# Designing a minibinder for an IrrE N-terminal-like domain

The target is an IrrE N-terminal-like domain-containing protein from Bacillota.

Target sequence: MDYKTKKMSRKTARMLAGILRKIFEVDPGGAFPILDVLEKIPDKFENSNYEVVDDDKLDINNPARCFQNAAGGFTIQIKESVYDGAYRYYTGAYRDHITHELCHVFLFSIGYTPVMDRSFNDNELKAYESVEWQAKAVCGEVMMPYEETKGMIPYEIMAKYGVSSAQAKYRQKY

Starting binder: QVIRSFARILAMFLSFLEEELKEAMEEYEETGDEDYADEIEELEELIEMVQDVAQARESRAAKKKFSQ

This is the structural model for those sequences.
Amino acid sequence: MDYKTKKMSRKTARMLAGILRKIFEVDPGGAFPILDVLEKIPDKFENSNYEVVDDDKLDINNPARCFQNAAGGFTIQIKESVYDGAYRYYTGAYRDHITHELCHVFLFSIGYTPVMDRSFNDNELKAYESVEWQAKAVCGEVMMPYEETKGMIPYEIMAKYGVSSAQAKYRQKY
Amino acid sequence: QVIRSFARILAMFLSFLEEELKEAMEEYEETGDEDYADEIEELEELIEMVQDVAQARESRAAKKKFSQ
Repeated sequence: MDYKTKKMSRKTARMLAGILRKIFEVDPGGAFPILDVLEKIPDKFENSNYEVVDDDKLDINNPARCFQNAAGGFTIQIKESVYDGAYRYYTGAYRDHITHELCHVFLFSIGYTPVMDRSFNDNELKAYESVEWQAKAVCGEVMMPYEETKGMIPYEIMAKYGVSSAQAKYRQKY
Repeated sequence: QVIRSFARILAMFLSFLEEELKEAMEEYEETGDEDYADEIEELEELIEMVQDVAQARESRAAKKKFSQ
């Protein structure tokens, strides 16, 4: 068993992001409505949900996480401060953290899961890092769809899609 | 209230992927562009992956019913 996962090109990440937006019936043009999407998780993913937890329930450097729950689905846990930041202030970085975890749930559900290698070295994060990089790629495409944002400068992307400068610059690299 | 099972979501994925595969195969036949051959390979792998997930979930659901 290995932490490797299937290959994912940029074109595939864009396609998967489009499918995710279609699953949640998200209209083109504009910020990804992650907080509304969270409410629909139980309808779209079997035995899956989200919950907002006190900040001290997660590591100080971990704004949100997902894990496979006892029912065999997935639970997304979100720090209260991160949820509030996304809700009250529309903070792009907080919305990115939450959307990133949704992308993990999606990718795990369709088969992009790490496979535990019995010889796996804990200092080797290659397979898990590959999972994280794939989630990051899909998340970026979900928040800033390629076809809609190609040709925009970073300030336009920030304004129209409600993302940070760092997120908008990431879009331009891919 | 519309009940939307994960099995229906996977079926939508497969339908979408199969249409993308058909289009890529047509473009490859028309152009000979090897980028479409690479796309075809990825789509075929993704389709297989989603089919495997769907089969595994059907098996788990059947076992759960028998254990109730």

All structures and binding effects here are computed rather than measured, so they may be mistaken.

## Along the binder's two helices

Step 1. What does Ile9→Leu/Glu39→Ala/Arg57→Tyr do to the starting binder?

Result: Predicted binding is about the same. Neither version can be placed reliably on the target, so there are no contacts to compare. The starting binder remains the current lead, the design on which the next changes are made.

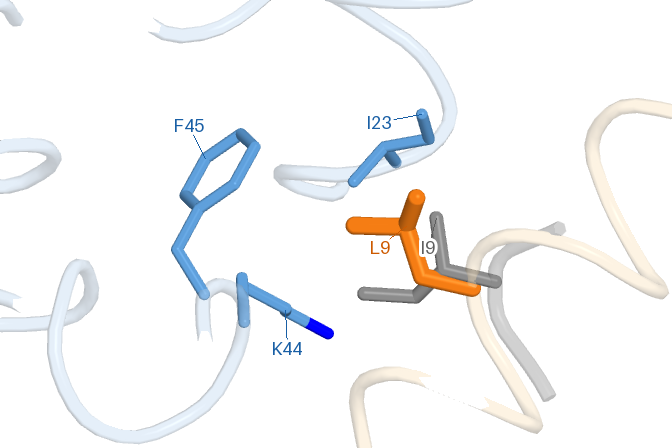
Ile9→Leu near target Ile23, Lys44 and Phe45, with the old side chain gray, the new one orange and target residues blue. Here and below, any dashes link polar atoms that lie close in one sampled model; the text counts only contacts that most of the models share.

Step 2. How does Leu10→Asp/Phe16→Leu/Leu17→Asp/Leu46→Arg fare?

Result: It is predicted to bind worse. Its placement is still uncertain, so contacts cannot say why. Replacing three leucines with charged residues may remove nonpolar surface needed for folding or binding.

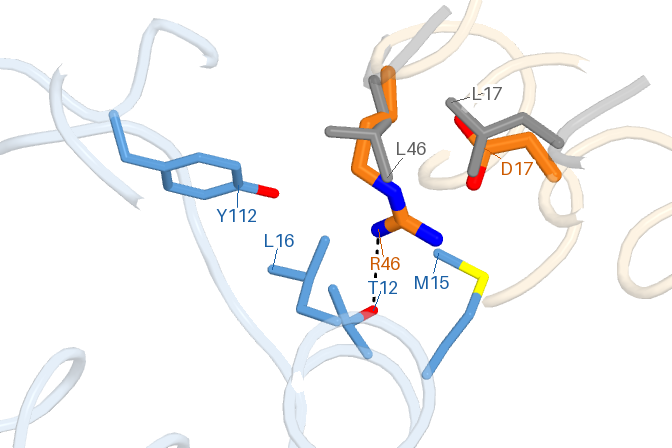
Leu46→Arg and Leu17→Asp with target Thr12, Met15, Leu16 and Tyr112.

Step 3. What about Phe13→Tyr/Glu42→Arg/Leu46→Lys?

Result: A predicted loss, again without a dependable pose. Like step 2, it puts a positive charge at binder position 46, though any of the three changes could be responsible.

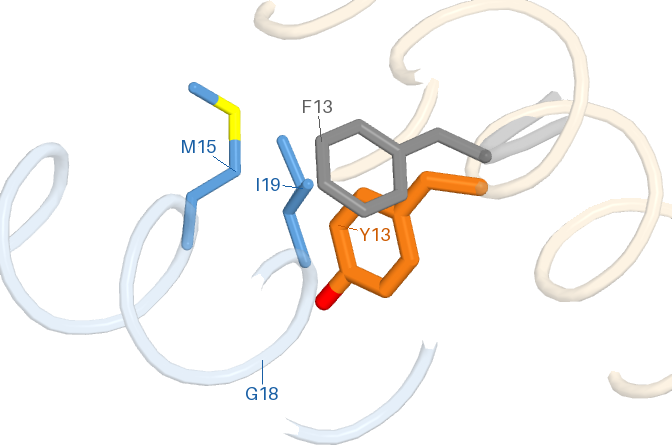
Phe13→Tyr with target Met15, Gly18 and Ile19.

Step 4. What follows from Phe13→Ala/Leu17→Met/Val53→Gln?

Result: The design is more likely to bind, by the model, and becomes the current lead. It now adopts a defined pose. Binder Met17 rests on target Ile19, while Ala13 only grazes target Ile19, Ile23 and Ile110. Binder Gln53 hydrogen-bonds to the target's Ser109 backbone and lies against its Ile110 and Gly111. Removing a bulky ring may let the first helix settle over the isoleucines, but no change is tested alone.

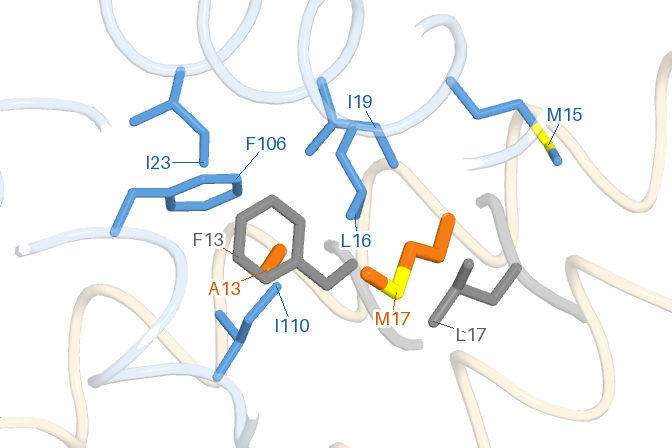
Phe13→Ala and Leu17→Met with target Ile19, Ile23, Phe106 and Ile110.

## The target helix around Met15

Step 5. How does the binder respond to Phe6→Glu/Arg8→Lys/Leu43→Ala/Leu46→Glu?

Result: A large predicted loss, and the pose becomes uncertain. In the current lead, Phe6 sits against target Phe74, Phe108 and Ser109, Leu43 against target Met15, and Leu46 against target Thr12 and Leu16. Binder Arg8 hydrogen-bonds to the backbone of target Pro42 and Asp43. Shrinking one nonpolar side chain and charging two others probably undermines several anchors at once.

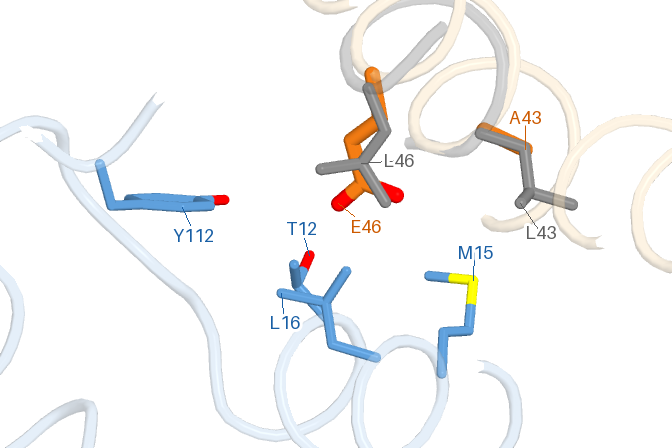
Leu46→Glu and Leu43→Ala with target Thr12, Met15, Leu16 and Tyr112.

Step 6. What does Leu43→Trp do alone?

Result: The design is predicted to bind far better and takes over as the current lead. Leucine reaches only target Met15, whereas tryptophan also covers target Ile19, one helical turn away. Its broad ring plausibly buries more of this nonpolar stripe. Elsewhere, binder Val2 meets target Gln68 and the binder's Phe6 backbone hydrogen-bonds to target Glu46, while binder Ser5 and Arg8 lose some packing.

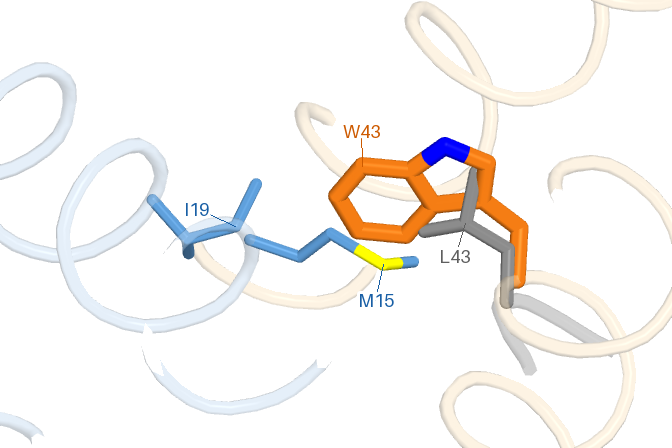
Leu43→Trp with target Met15 and Ile19.

## Around target Phe45, Ser109 and Tyr112

Step 7. What comes of Arg4→His/Phe16→Tyr/Met49→Gln/Arg57→Pro?

Result: The prediction hardly moves, and the current lead stays. Binder Tyr16 keeps phenylalanine's contacts with target Lys22 and Ile23. Binder Gln49 trades packing against target Ile110 and Gly111 for a hydrogen bond to that isoleucine's backbone and contact with target Lys6, perhaps an even exchange. Both replaced arginines had only glancing contacts.

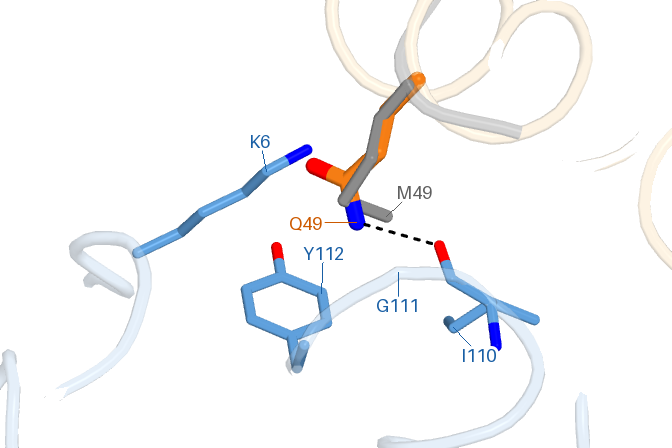
Met49→Gln with target Lys6, Ile110, Gly111 and Tyr112.

Step 8. How does Gln1→Tyr/Ala7→Leu/Ile9→Tyr compare?

Result: By the model, it is much less likely to bind. Binder Tyr9 still meets target Ile23 and Phe45, but reaches Ser109 in place of Phe106. Neither of the other new side chains holds a contact. Binder Phe6 also loses target Phe108, and Arg8 its hydrogen bond to target Pro42. Tyrosine may be too large or polar for this site, disturbing its neighbours.

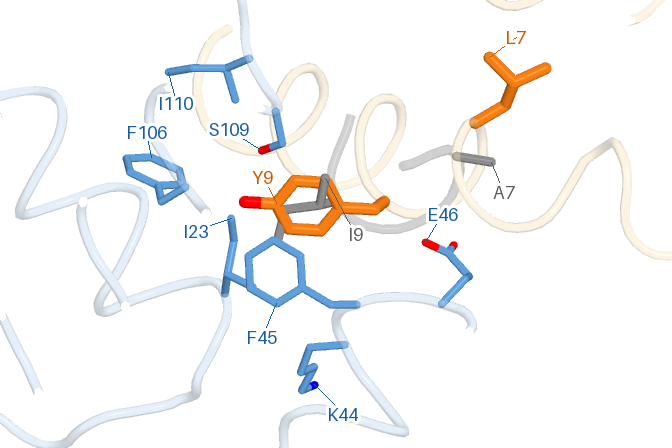
Ile9→Tyr and Ala7→Leu with target Ile23, Phe45, Glu46, Phe106 and Ser109.

Step 9. And Val2→Leu/Ile9→Leu/Glu45→Arg?

Result: Predicted binding is level, so these changes are not kept. Binder Leu9 retains target Ile23 and Phe45 but loses Phe106. Binder Arg45 hydrogen-bonds to target Tyr112, where glutamate had no lasting contact. Losing the backbone bond between binder Ser5 and target Glu46 may offset this.

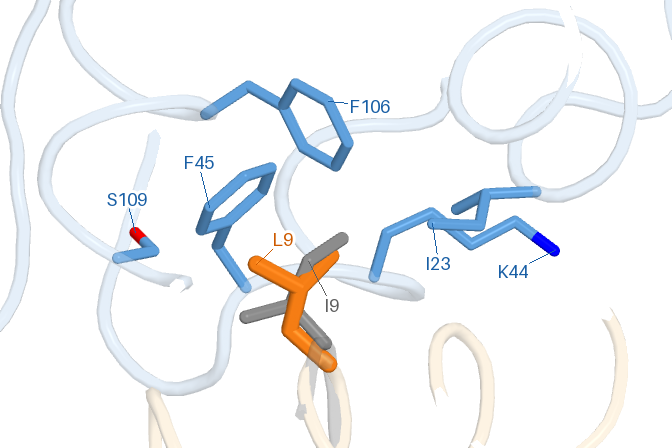
Ile9→Leu with target Ile23, Phe45 and Phe106.

Step 10. What happens with Phe6→Asn/Ala7→Lys/Phe16→Asp/Met49→Val?

Result: The design is predicted to bind worse, and its pose shifts. Binder Asn6 makes hydrogen bonds to the target backbone but loses target Phe108. Binder Asp16 leaves target Ile23 for Ile19, and the shorter Val49 retains only target Tyr112. New polar contacts, including a salt bridge from binder Glu19 to target Lys22, apparently cannot replace the lost nonpolar packing.

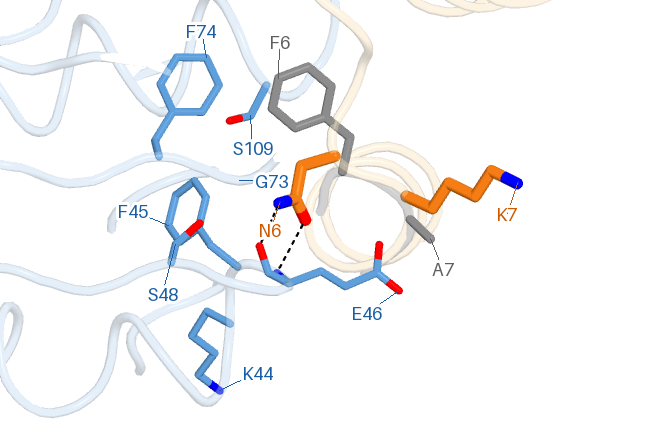
Phe6→Asn and Ala7→Lys with target Phe45, Glu46, Phe74 and Ser109.

## The binder's second helix and its surroundings

Step 11. What is the effect of Glu42→Asn/Leu46→His/Arg57→Lys?

Result: A large predicted loss, leaving no reliable placement. In the current lead, Glu42 lies against target Lys11 and Met15, and Arg57 scarcely reaches the target. Binder Leu46 covers target Thr12 and Leu16, a patch that histidine's polar ring may fit poorly.

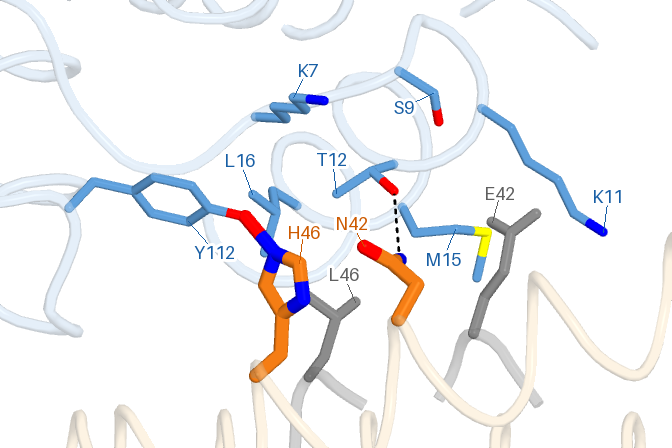
Leu46→His and Glu42→Asn with target Lys11, Thr12, Met15 and Leu16.

Step 12. How does Arg8→Lys/Glu39→Lys/Trp43→Phe/Gln53→Glu turn out?

Result: The model rates it less likely to bind. Binder Phe43 keeps target Met15 but misses Ile19, consistent with the value of the larger ring in step 6. Binder Lys8 bonds to the backbone of target Asp43 instead of Pro42. Binder Glu53 forms a salt bridge with target Lys6, while Arg57 takes over glutamine's hydrogen bonds to target Phe108 and Ser109. These effects cannot be separated.

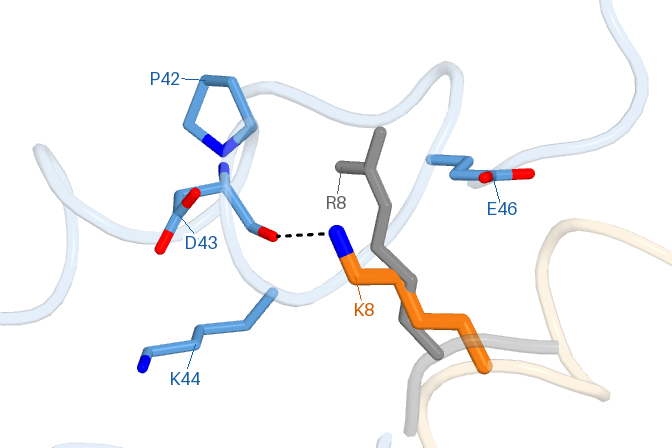
Arg8→Lys with target Pro42, Asp43, Lys44 and Glu46.

Step 13. Where does Phe16→Gln/Glu42→Asp/Met49→Phe leave the design?

Result: Predicted binding is essentially unchanged, and the current lead stands. Binder Asp42 adds a salt bridge to target Lys11, Gln16 swaps target Ile23 for Ile19, and Phe49 swaps target Ile110 for Lys6. Backbone hydrogen bonds from binder Ser5 and Phe6 to target Glu46 disappear, so gains and losses may cancel.

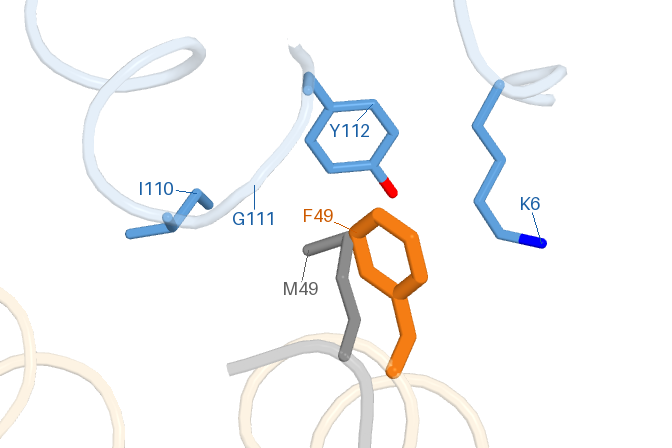
Met49→Phe with target Lys6, Ile110, Gly111 and Tyr112.

## The binder's N-terminal loop and both helices

Step 14. What does Val2→Ala/Glu20→Asn/Leu46→Phe bring?

Result: It is predicted to bind far worse, with no trustworthy pose. Neutral asparagine cannot keep binder Glu20's salt bridge to target Lys22, and alanine trims the side chain touching target Gln68. Phenylalanine, though nonpolar, may be too bulky beside target Thr12 and Leu16.

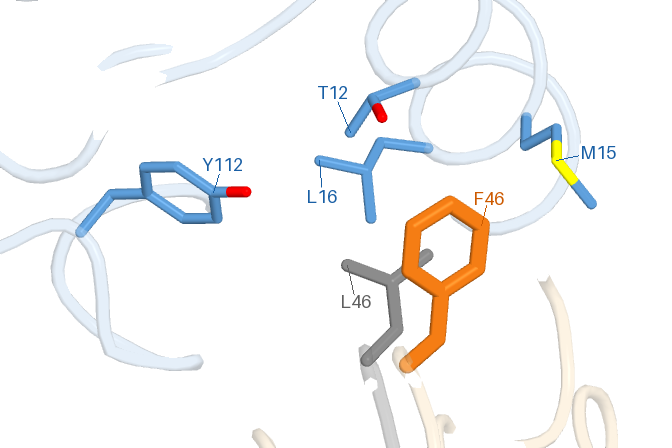
Leu46→Phe with target Thr12, Met15, Leu16 and Tyr112.

Step 15. What about Val2→Lys/Glu20→Pro/Glu39→His/Leu46→Phe?

Result: Another large predicted loss, and the binder again cannot be placed with confidence. Proline removes the same salt bridge and may distort the first helix. Because both steps replace binder Glu20 and Leu46, neither position can take the blame alone.

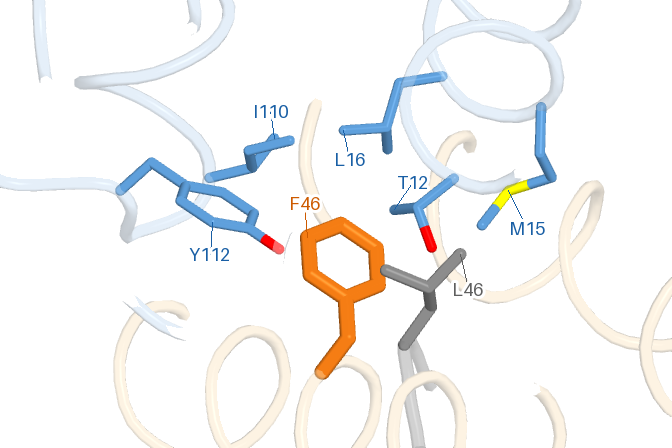
Leu46→Phe with target Thr12, Leu16, Ile110 and Tyr112.

Step 16. How does Gln1→Ser/Ser5→Ala/Ser15→Arg/Glu45→Arg fare?

Result: A predicted gain, making this the current lead. Binder Ala5 keeps the backbone bond to target Glu46 and adds packing against target Phe74, a suitable partner for a methyl group. Binder Arg45 hydrogen-bonds to target Tyr112, while the binder's Ser1 and Arg15 make little or no contact. The Tyr112 bond also appears in step 9 without a net gain, so Ala5 is a plausible, unproven contributor.

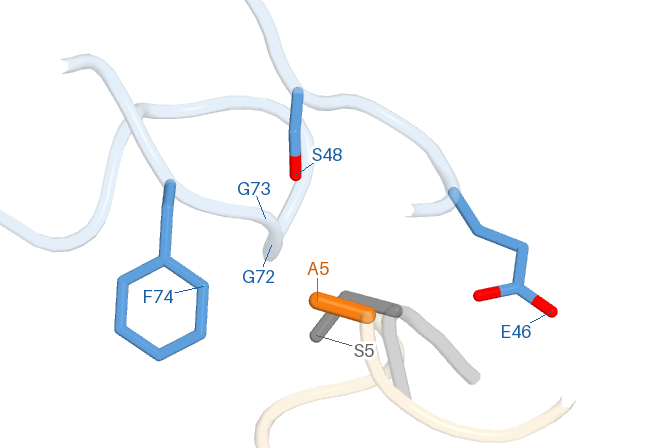
Ser5→Ala with target Glu46, Gly72 and Phe74.

## The whole interface

The best design overall carries the changes from steps 4, 6 and 16 and is predicted to bind far better than the start, with a confidently modelled interface.

Final binder: SVIRAFARILAMALRFMEEELKEAMEEYEETGDEDYADEIEEWERLIEMVQDQAQARESRAAKKKFSQ

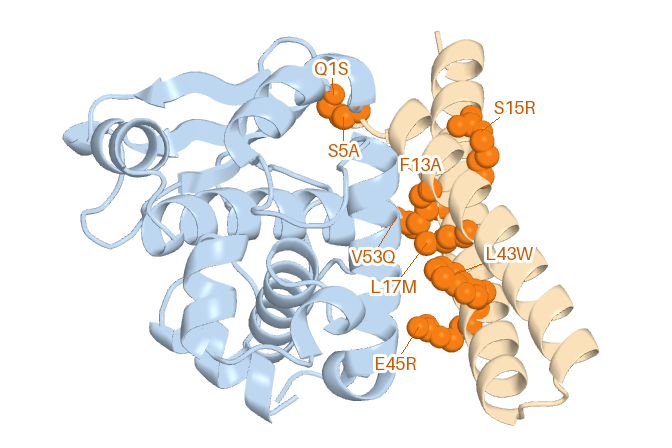
The final complex, with the target pale blue, the binder pale orange and side chains that differ from the start as orange spheres.

The predictions favor nonpolar side chains sized to their sites. The clearest case is binder Trp43, spanning target Met15 and Ile19. Grouped changes also support binder Leu46 against target Thr12 and Leu16, Phe6 among target Phe45, Phe74 and Phe108, and isoleucine or leucine at position 9 beside target Ile23. Binder Ala5, Ala13, Met17 and Gln53 accompany predicted gains.

Around this core, the favored design hydrogen-bonds its backbone to target Glu46, and pairs binder Arg8 with the target backbone, Glu20 with target Lys22, and Arg45 with target Tyr112. Binder positions 16 and 49 tolerate some variety.

The predictions argue against shrinking binder Trp43, making position 6 polar, putting tyrosine at 9, removing the charge at 20, or placing a charged or aromatic residue at 46. Only the preference at position 43 rests on a change tested alone.